Biochemist: The target is the ribonuclease VapC: MLNARYLVDKSAFARKSHPDVARVIDPLIATGSLARCGIFELEVFYSARNAEELDNDRRDLSLALPLADTRQDDFERAADYLGLLAKRGLHRSVPIPDLVLAAVAERSGLTVLHYDRDFEALRAVVGLDAEWVMPQGSVP

The starting design is a 63-residue minibinder: MSRPRTRAEVHEELLAEEPELEAEFRRGLVELLSARTGEPPDYSPEVRALWERAEEEYRELVQ

A model of the two together, with the target as the first chain:
Amino acid sequence: MLNARYLVDKSAFARKSHPDVARVIDPLIATGSLARCGIFELEVFYSARNAEELDNDRRDLSLALPLADTRQDDFERAADYLGLLAKRGLHRSVPIPDLVLAAVAERSGLTVLHYDRDFEALRAVVGLDAEWVMPQGSVP
Amino acid sequence: MSRPRTRAEVHEELLAEEPELEAEFRRGLVELLSARTGEPPDYSPEVRALWERAEEEYRELVQ
Repeated sequence: MLNARYLVDKSAFARKSHPDVARVIDPLIATGSLARCGIFELEVFYSARNAEELDNDRRDLSLALPLADTRQDDFERAADYLGLLAKRGLHRSVPIPDLVLAAVAERSGLTVLHYDRDFEALRAVVGLDAEWVMPQGSVP
Repeated sequence: MSRPRTRAEVHEELLAEEPELEAEFRRGLVELLSARTGEPPDYSPEVRALWERAEEEYRELVQ
């Protein structure tokens, strides 16, 4: 059963060693409130330095973060987002992984937890439920 | 055709039999993601035993 309220983006997860970010993220992990999805996982695995580190990351994420599943419908919704962004000339400002993550979050009823201004375009254009893990500019 | 149990499912099934250990188990998951060493979290003997049993069962499942 998925009890999560948030779906984590790599931009927030990559900063989890920062004490202020950890104060937000760690309680969410400890209560099962922070979910992962496939596109987020691929981004984490892509940055692994070798196969052993990738295997450890894959094991650790699967144990620590509940899974929000991804469906073909999420890709179709992401295409809808692109159409709406394109009407405003913004479709090249939001990377494809962010579109898929946002679609999974919308269908799953989750808030995107991030540290990436690209989600501001999605908030403005499609009403995405998204939150900065820390105020913009407050961490490096 | 049923899929094999995942590693997380093996751990969760054993944890369901010992619900009083859940809070410590989940706090250890924070340590797991922070340390990234491949080592298990620094658990009490009871939670450590559950973790080790789950890992053994998973190894048998996937061999």

How does it sit?

Structural biologist: Every structure and outcome here is computed, and none comes from an assay. The binder's second helix lays Leu29, Val30, Leu32 and Leu33 against the target's helices. In the following loop, Arg36 forms salt bridges with target Glu53 and Asp57. The binder's first and third helices both touch target Leu63.

Biochemist: If Leu33Gln/Trp51Val were built, would it beat its parent, the starting design?

Structural biologist: Probably not; it is predicted to fall far short. Binder Leu33 sits among target Phe13, Ile29, Leu61, Ala64 and Leu65, while Trp51, on helix three, covers target Leu63. The design has no reliable placement, but a polar amide and a smaller valine plausibly weaken both hydrophobic contacts.

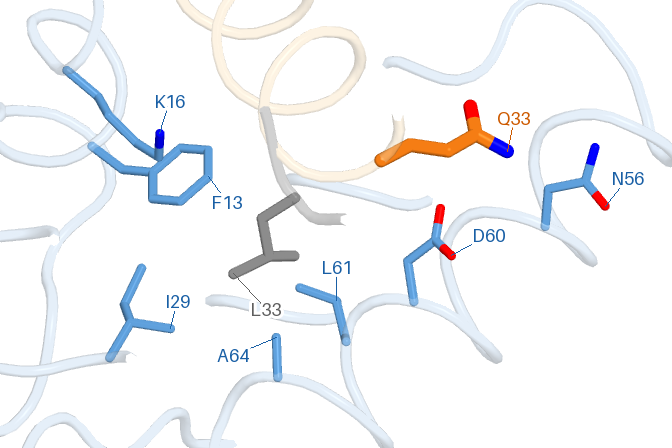
Leu33Gln, with the old side chain gray, the new one orange, and target residues including Phe13 and Leu61 blue. In every panel, a dashed line is a polar contact in that particular model; the discussion ignores those that don't recur across predictions.

Biochemist: With only Leu33Tyr/Gly38Thr changed, would binding stay the same?

Structural biologist: No, predicted binding drops sharply, and the docking becomes uncertain. Tyrosine may crowd leucine's hydrophobic site. Threonine may strain the loop where binder Gly38 makes a backbone hydrogen bond to target Arg59.

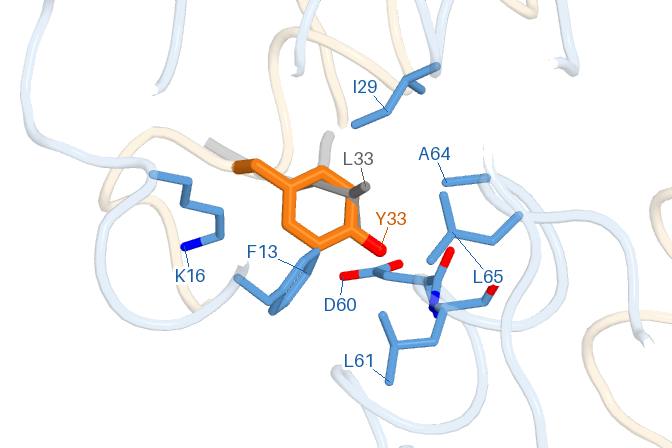
Leu33Tyr beside target Phe13, Ile29 and Leu65.

Biochemist: How would binding shift with Leu32Val/Arg36Lys?

Structural biologist: It would likely weaken. Valine keeps leucine's contact with target Asp60 but loses Leu63. Lysine, though still positive, loses the bridges to target Glu53 and Asp57 and only grazes Asn56 and Asp60. A new hydrogen bond from binder Arg7 to target Ser62 apparently cannot compensate.

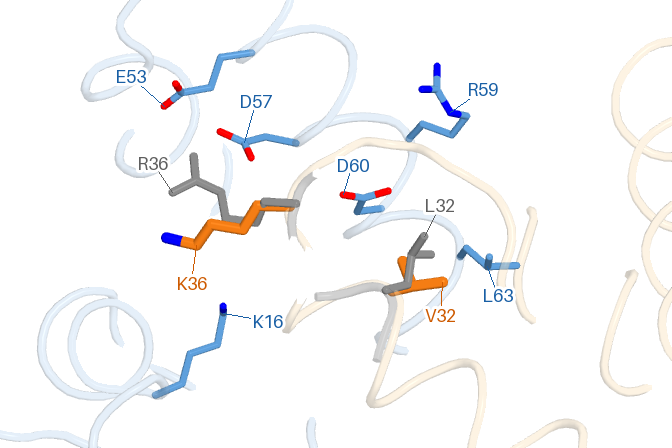
Leu32Val/Arg36Lys with target Glu53, Asp57, Asp60 and Leu63.

Biochemist: True or false: Leu32Gln/Leu33Ile boosts affinity.

Structural biologist: False; computed affinity goes down. Gln32 hydrogen-bonds to target Asp60 but gives up Leu63, and Ile33 retains only target Phe13 and Ala64. The lost packing seems to outweigh the polar gain.

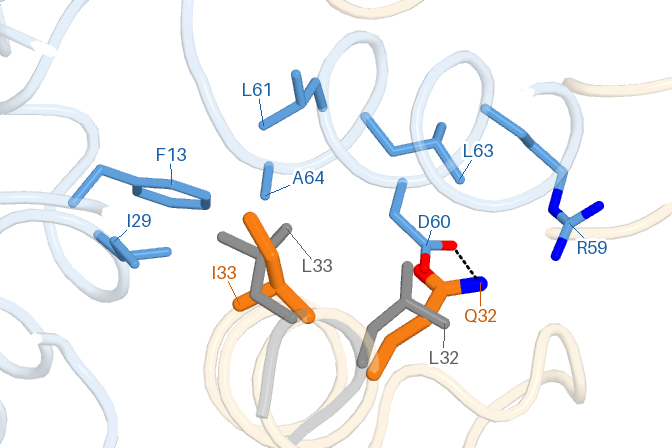
Leu32Gln/Leu33Ile with target Phe13, Asp60, Leu63 and Ala64.

Biochemist: Would Leu33Arg/Trp51Leu outdo the parent?

Structural biologist: Probably not; it is expected to trail badly. No dependable complex emerges. Arginine would bring charge into Leu33's greasy site, and leucine offers target Leu63 less surface than tryptophan does.

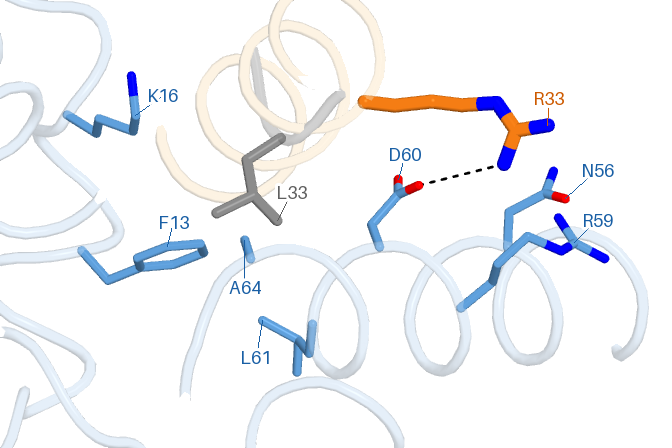
Leu33Arg near target Phe13, Asp60 and Leu61.

Biochemist: Would binding hold steady with Val30Ser/Leu33Arg?

Structural biologist: No, modelled binding falls steeply. Binder Val30 rests against target Asp26, Ile29 and Ala30, so these swaps make neighbouring nonpolar contact positions polar. That may be why the binder finds no convincing position.

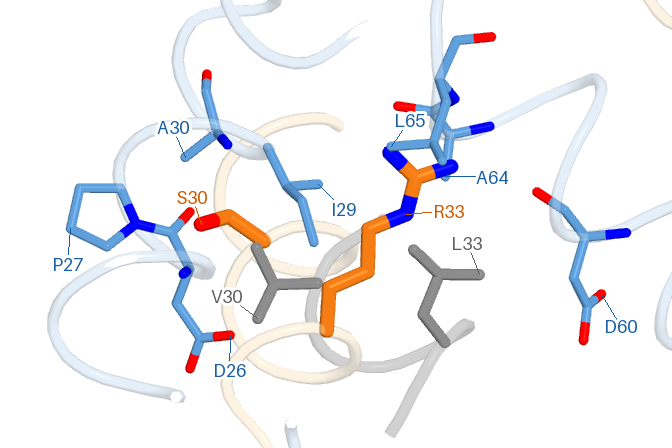
Val30Ser/Leu33Arg laid onto the parent's pose, with target Asp26, Ile29 and Ala64.

Biochemist: What would Val30Ile/Leu33Phe do to binding?

Structural biologist: It is predicted to weaken it. Ile30 keeps target Asp26 and Ile29 but loses Ala30. Phe33 stays in the hydrophobic site, reaching target Ile25 but leaving Asp60, and binder Arg7 comes off target Arg59. Perhaps the added bulk shifts the fit.

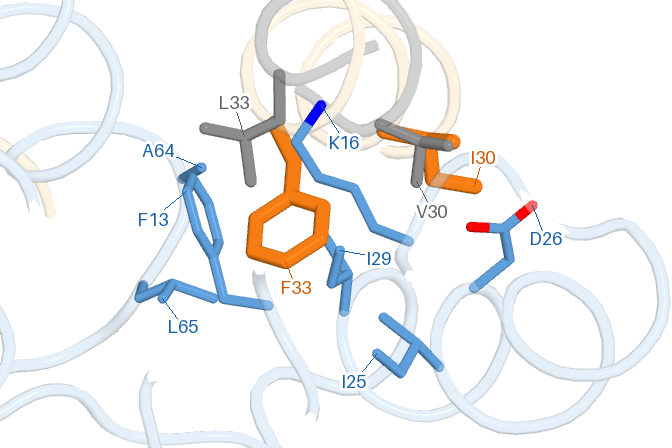
Val30Ile/Leu33Phe with target Phe13, Ile25, Asp26 and Ile29.

Biochemist: True or false: Ala8Ile/Val30Met raises affinity.

Structural biologist: False; predicted affinity declines. Ala8, on the binder's first helix, touches target Leu63, and Val30 lies against target Ile29. The larger replacements may fit poorly, though the structure is too uncertain to tell.

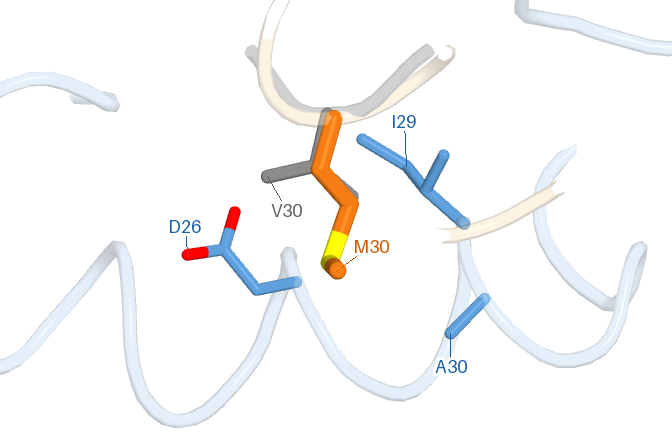
Val30Met beside target Asp26, Ile29 and Ala30.

Biochemist: If Gly38Ser/Trp51Leu were made, would it beat the parent?

Structural biologist: Probably not; it is predicted to be far weaker, with no settled binding mode. Glycine's flexibility may allow its backbone bond to target Arg59, and the tryptophan ring may be needed over target Leu63. Either loss could be responsible.

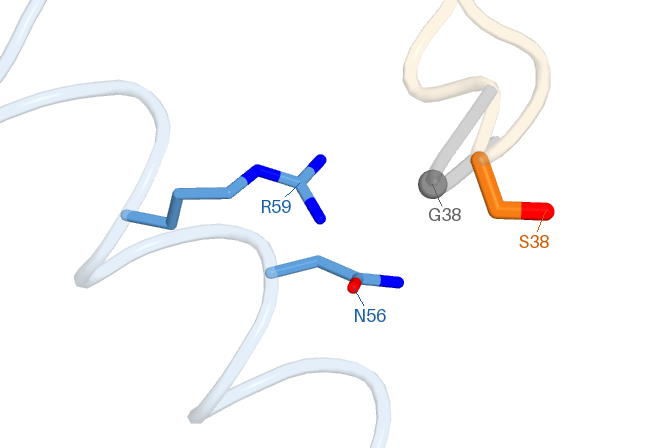
Gly38Ser beside target Asn56 and Arg59.

Biochemist: If Val30Ile/Ser34Arg were the only difference, would binding remain the same?

Structural biologist: No, predicted binding increases, and this becomes the parent. Ser34, on helix two, has no steady partner, whereas Arg34 forms a salt bridge with target Asp26 and hydrogen-bonds to the backbone of target Lys16. Ile30 touches target Asp26 and Ile29. Binder Arg26 and Arg36 gain hydrogen bonds, although Leu33 loses its bond to target Lys16 and its contact with Ile29 and Leu65. The new charge pair plausibly helps, but neither swap is tested alone.

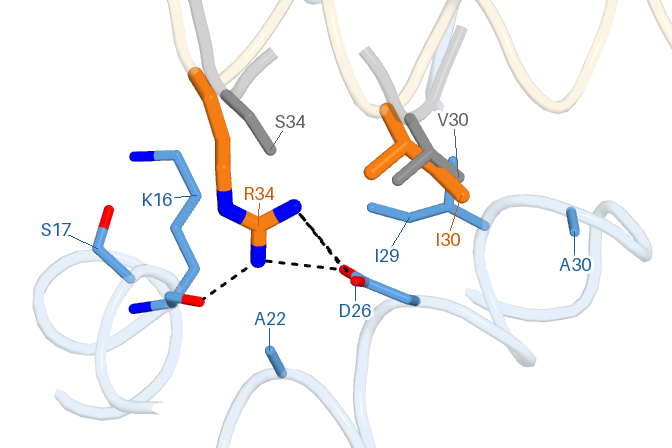
Val30Ile/Ser34Arg with target Lys16, Asp26 and Ile29.

Biochemist: How would binding move with Ile30Phe/Glu55Ser?

Structural biologist: It is expected to weaken greatly, and the new contacts can't be trusted. A ring may be too large for Ile30's place against target Asp26 and Ile29. Glu55, on helix three, only brushes target Arg59, but its charge could still matter.

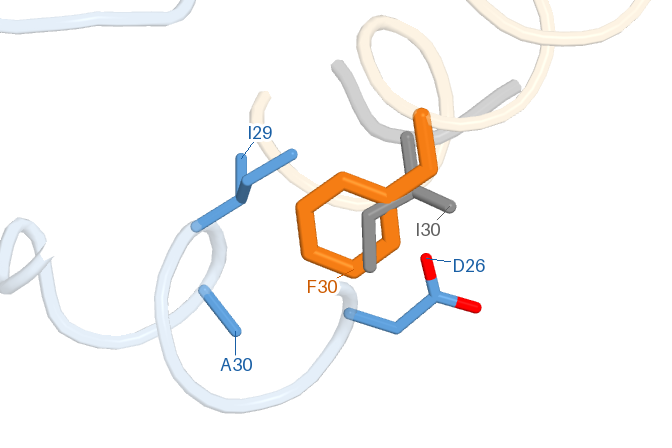
Ile30Phe beside target Asp26, Ile29 and Ala30.

Biochemist: True or false: Ile30Leu/Arg34Ser improves affinity.

Structural biologist: False; computed affinity plunges. Leu30 touches the same residues as isoleucine, but Ser34 loses the links to target Asp26 and Lys16. Binder Leu33 regains target Ile29 while slipping off Phe13 and Leu61, which suggests a poorly seated helix.

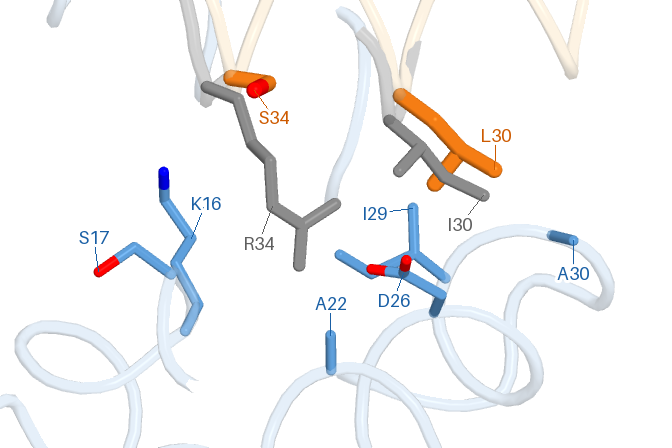
Ile30Leu/Arg34Ser with target Lys16, Asp26 and Ile29.

Biochemist: Would His11Leu/Leu33Arg bind better than the parent?

Structural biologist: Probably not; the prediction is much worse and gives no clear arrangement. His11, on helix one, touches target Leu63, so replacing it may cost something. Arginine again seems ill suited to Leu33's place by target Phe13 and Leu61.

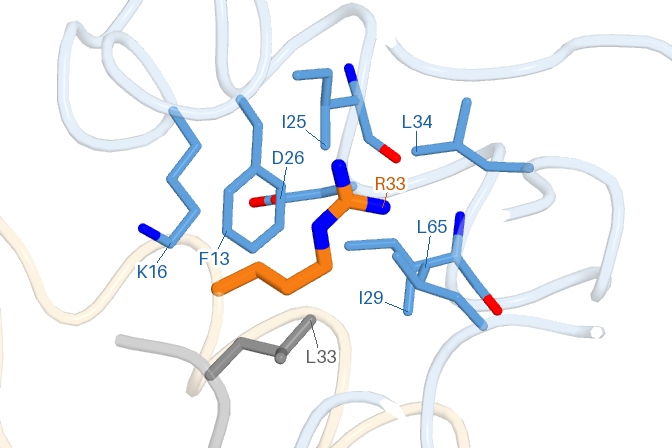
Leu33Arg laid onto the parent's pose, near target Phe13, Ile25 and Ile29.

Biochemist: Would Ile30Lys/Leu32His leave binding unchanged?

Structural biologist: No, modelled binding decreases greatly. In the parent, Ile30 meets target Asp26 and Ile29, and Leu32 meets target Asp60. Those acids might seem to welcome lysine and histidine, but no credible complex forms, so nonpolar packing may matter more.

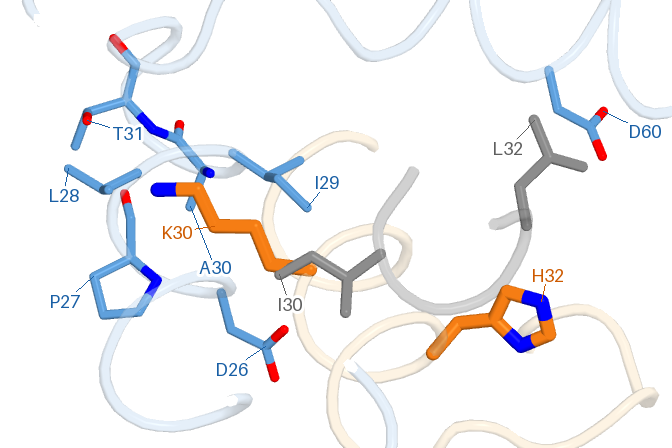
Ile30Lys/Leu32His laid onto the parent's pose, with target Asp26, Ile29 and Asp60.

Biochemist: How would binding respond to Ile30Val/Leu33Pro?

Structural biologist: It is predicted to weaken severely, leaving the placement unresolved. Valine fits against target Ile29 in the starting design, so I suspect proline, which disrupts helices and lacks leucine's reach toward target Phe13.

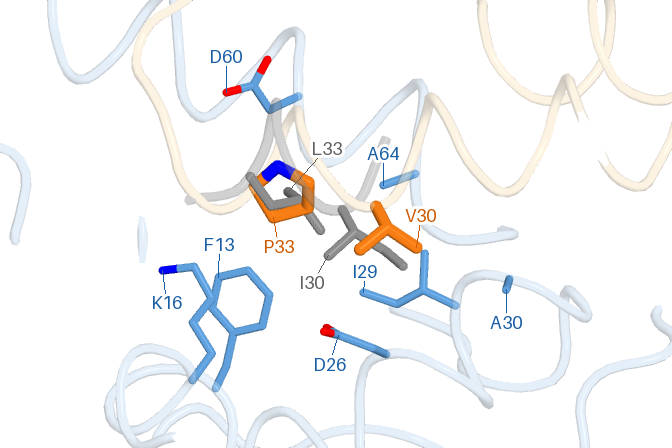
Ile30Val/Leu33Pro with target Phe13, Ile29 and Ala64.

Biochemist: True or false: Arg7Glu/Leu33Ala boosts affinity.

Structural biologist: False; expected affinity goes far down. Binder Arg7 lies against target Leu63 and the like-charged Arg59, so glutamate might ease repulsion. But alanine would leave Leu33's site largely empty. Without a reliable structure, I can't separate the effects.

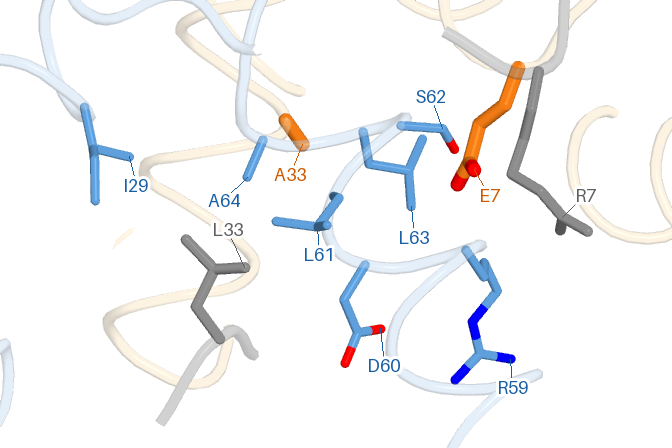
Arg7Glu/Leu33Ala laid onto the parent's pose, with target Arg59, Leu61 and Leu63.

Biochemist: If built, would His11Leu/Arg34Ser surpass the parent?

Structural biologist: Probably not; it is computed to fall well behind, and its position is doubtful. Serine cannot replace arginine's salt bridge to target Asp26, and leucine may not reproduce histidine's fit on target Leu63.

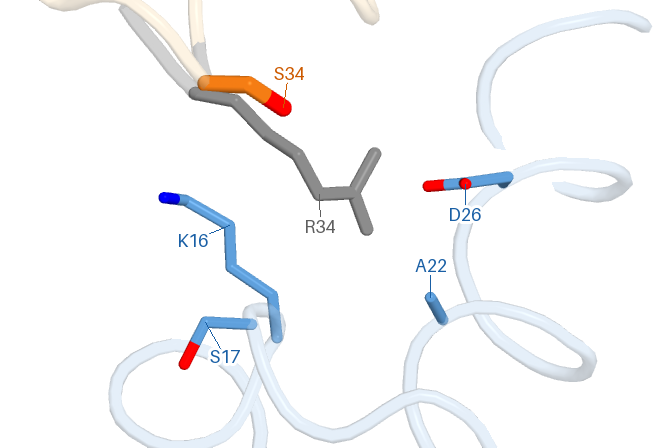
Arg34Ser near target Lys16 and Asp26.

Biochemist: With Leu32Ile/Arg34Lys, would binding stay the same?

Structural biologist: No, predicted binding increases greatly, and both swaps are kept. Ile32 still touches target Asp60, and Lys34 keeps the bridge to target Asp26 while losing the bond to Lys16, so the local contacts don't explain the gain. Elsewhere, binder Arg7 trades target Leu63 for a salt bridge with Asp55 and a hydrogen bond to Asn56. Binder Ala8 picks up Leu63, and Arg26 loses its bonds to target Ile29 and Ala30. The first helix may simply sit better.

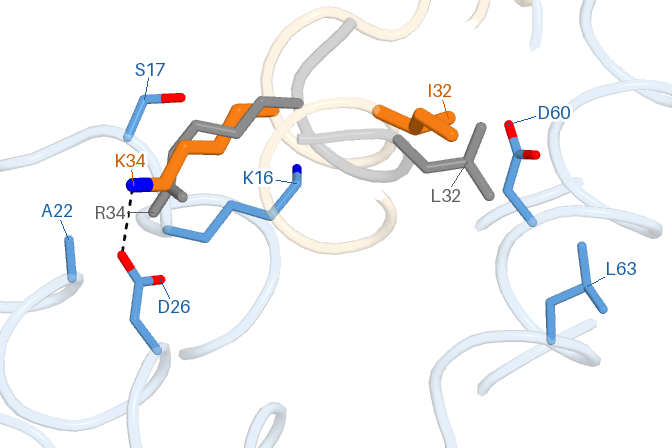
Leu32Ile/Arg34Lys with target Lys16, Asp26, Asp60 and Leu63.

Biochemist: Which design is best overall?

Structural biologist: The one carrying Val30Ile/Leu32Ile/Ser34Lys, predicted to bind far better than the start: MSRPRTRAEVHEELLAEEPELEAEFRRGLIEILKARTGEPPDYSPEVRALWERAEEEYRELVQ

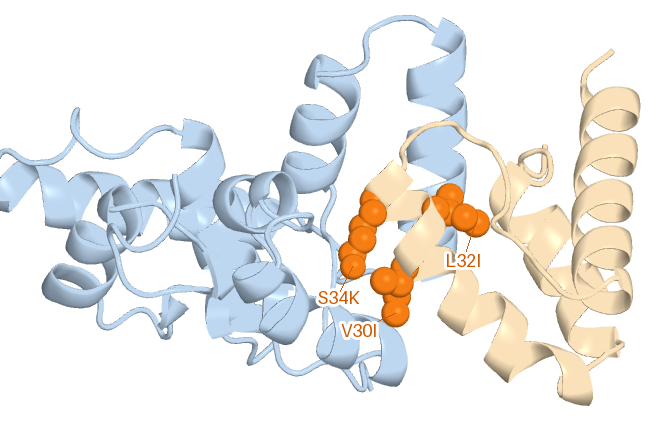
The final complex, with the target pale blue, the binder pale orange, and the Val30Ile/Leu32Ile/Ser34Lys side chains as orange spheres.

Biochemist: So what does this target want from a binder?

Structural biologist: The swaps come in pairs, so individual preferences are inferences. The predictions favor an aliphatic face on helix two: Leu33 against target Phe13 and Ala64, Ile30 against target Ile29, and Ile32 against target Asp60. Binder Ala8, His11, Leu29 and Trp51 surround target Leu63.

Around that core they favor complementary charges: binder Lys34 with target Asp26, Arg36 with target Glu53 and Asp57, Arg7 with target Asp55, and Glu55 with target Arg59. They also favor keeping Gly38 in the loop.

They argue against replacing binder Leu33, putting polar or aromatic side chains at 30 or 32, shrinking Trp51, or giving up the positive charge at 34.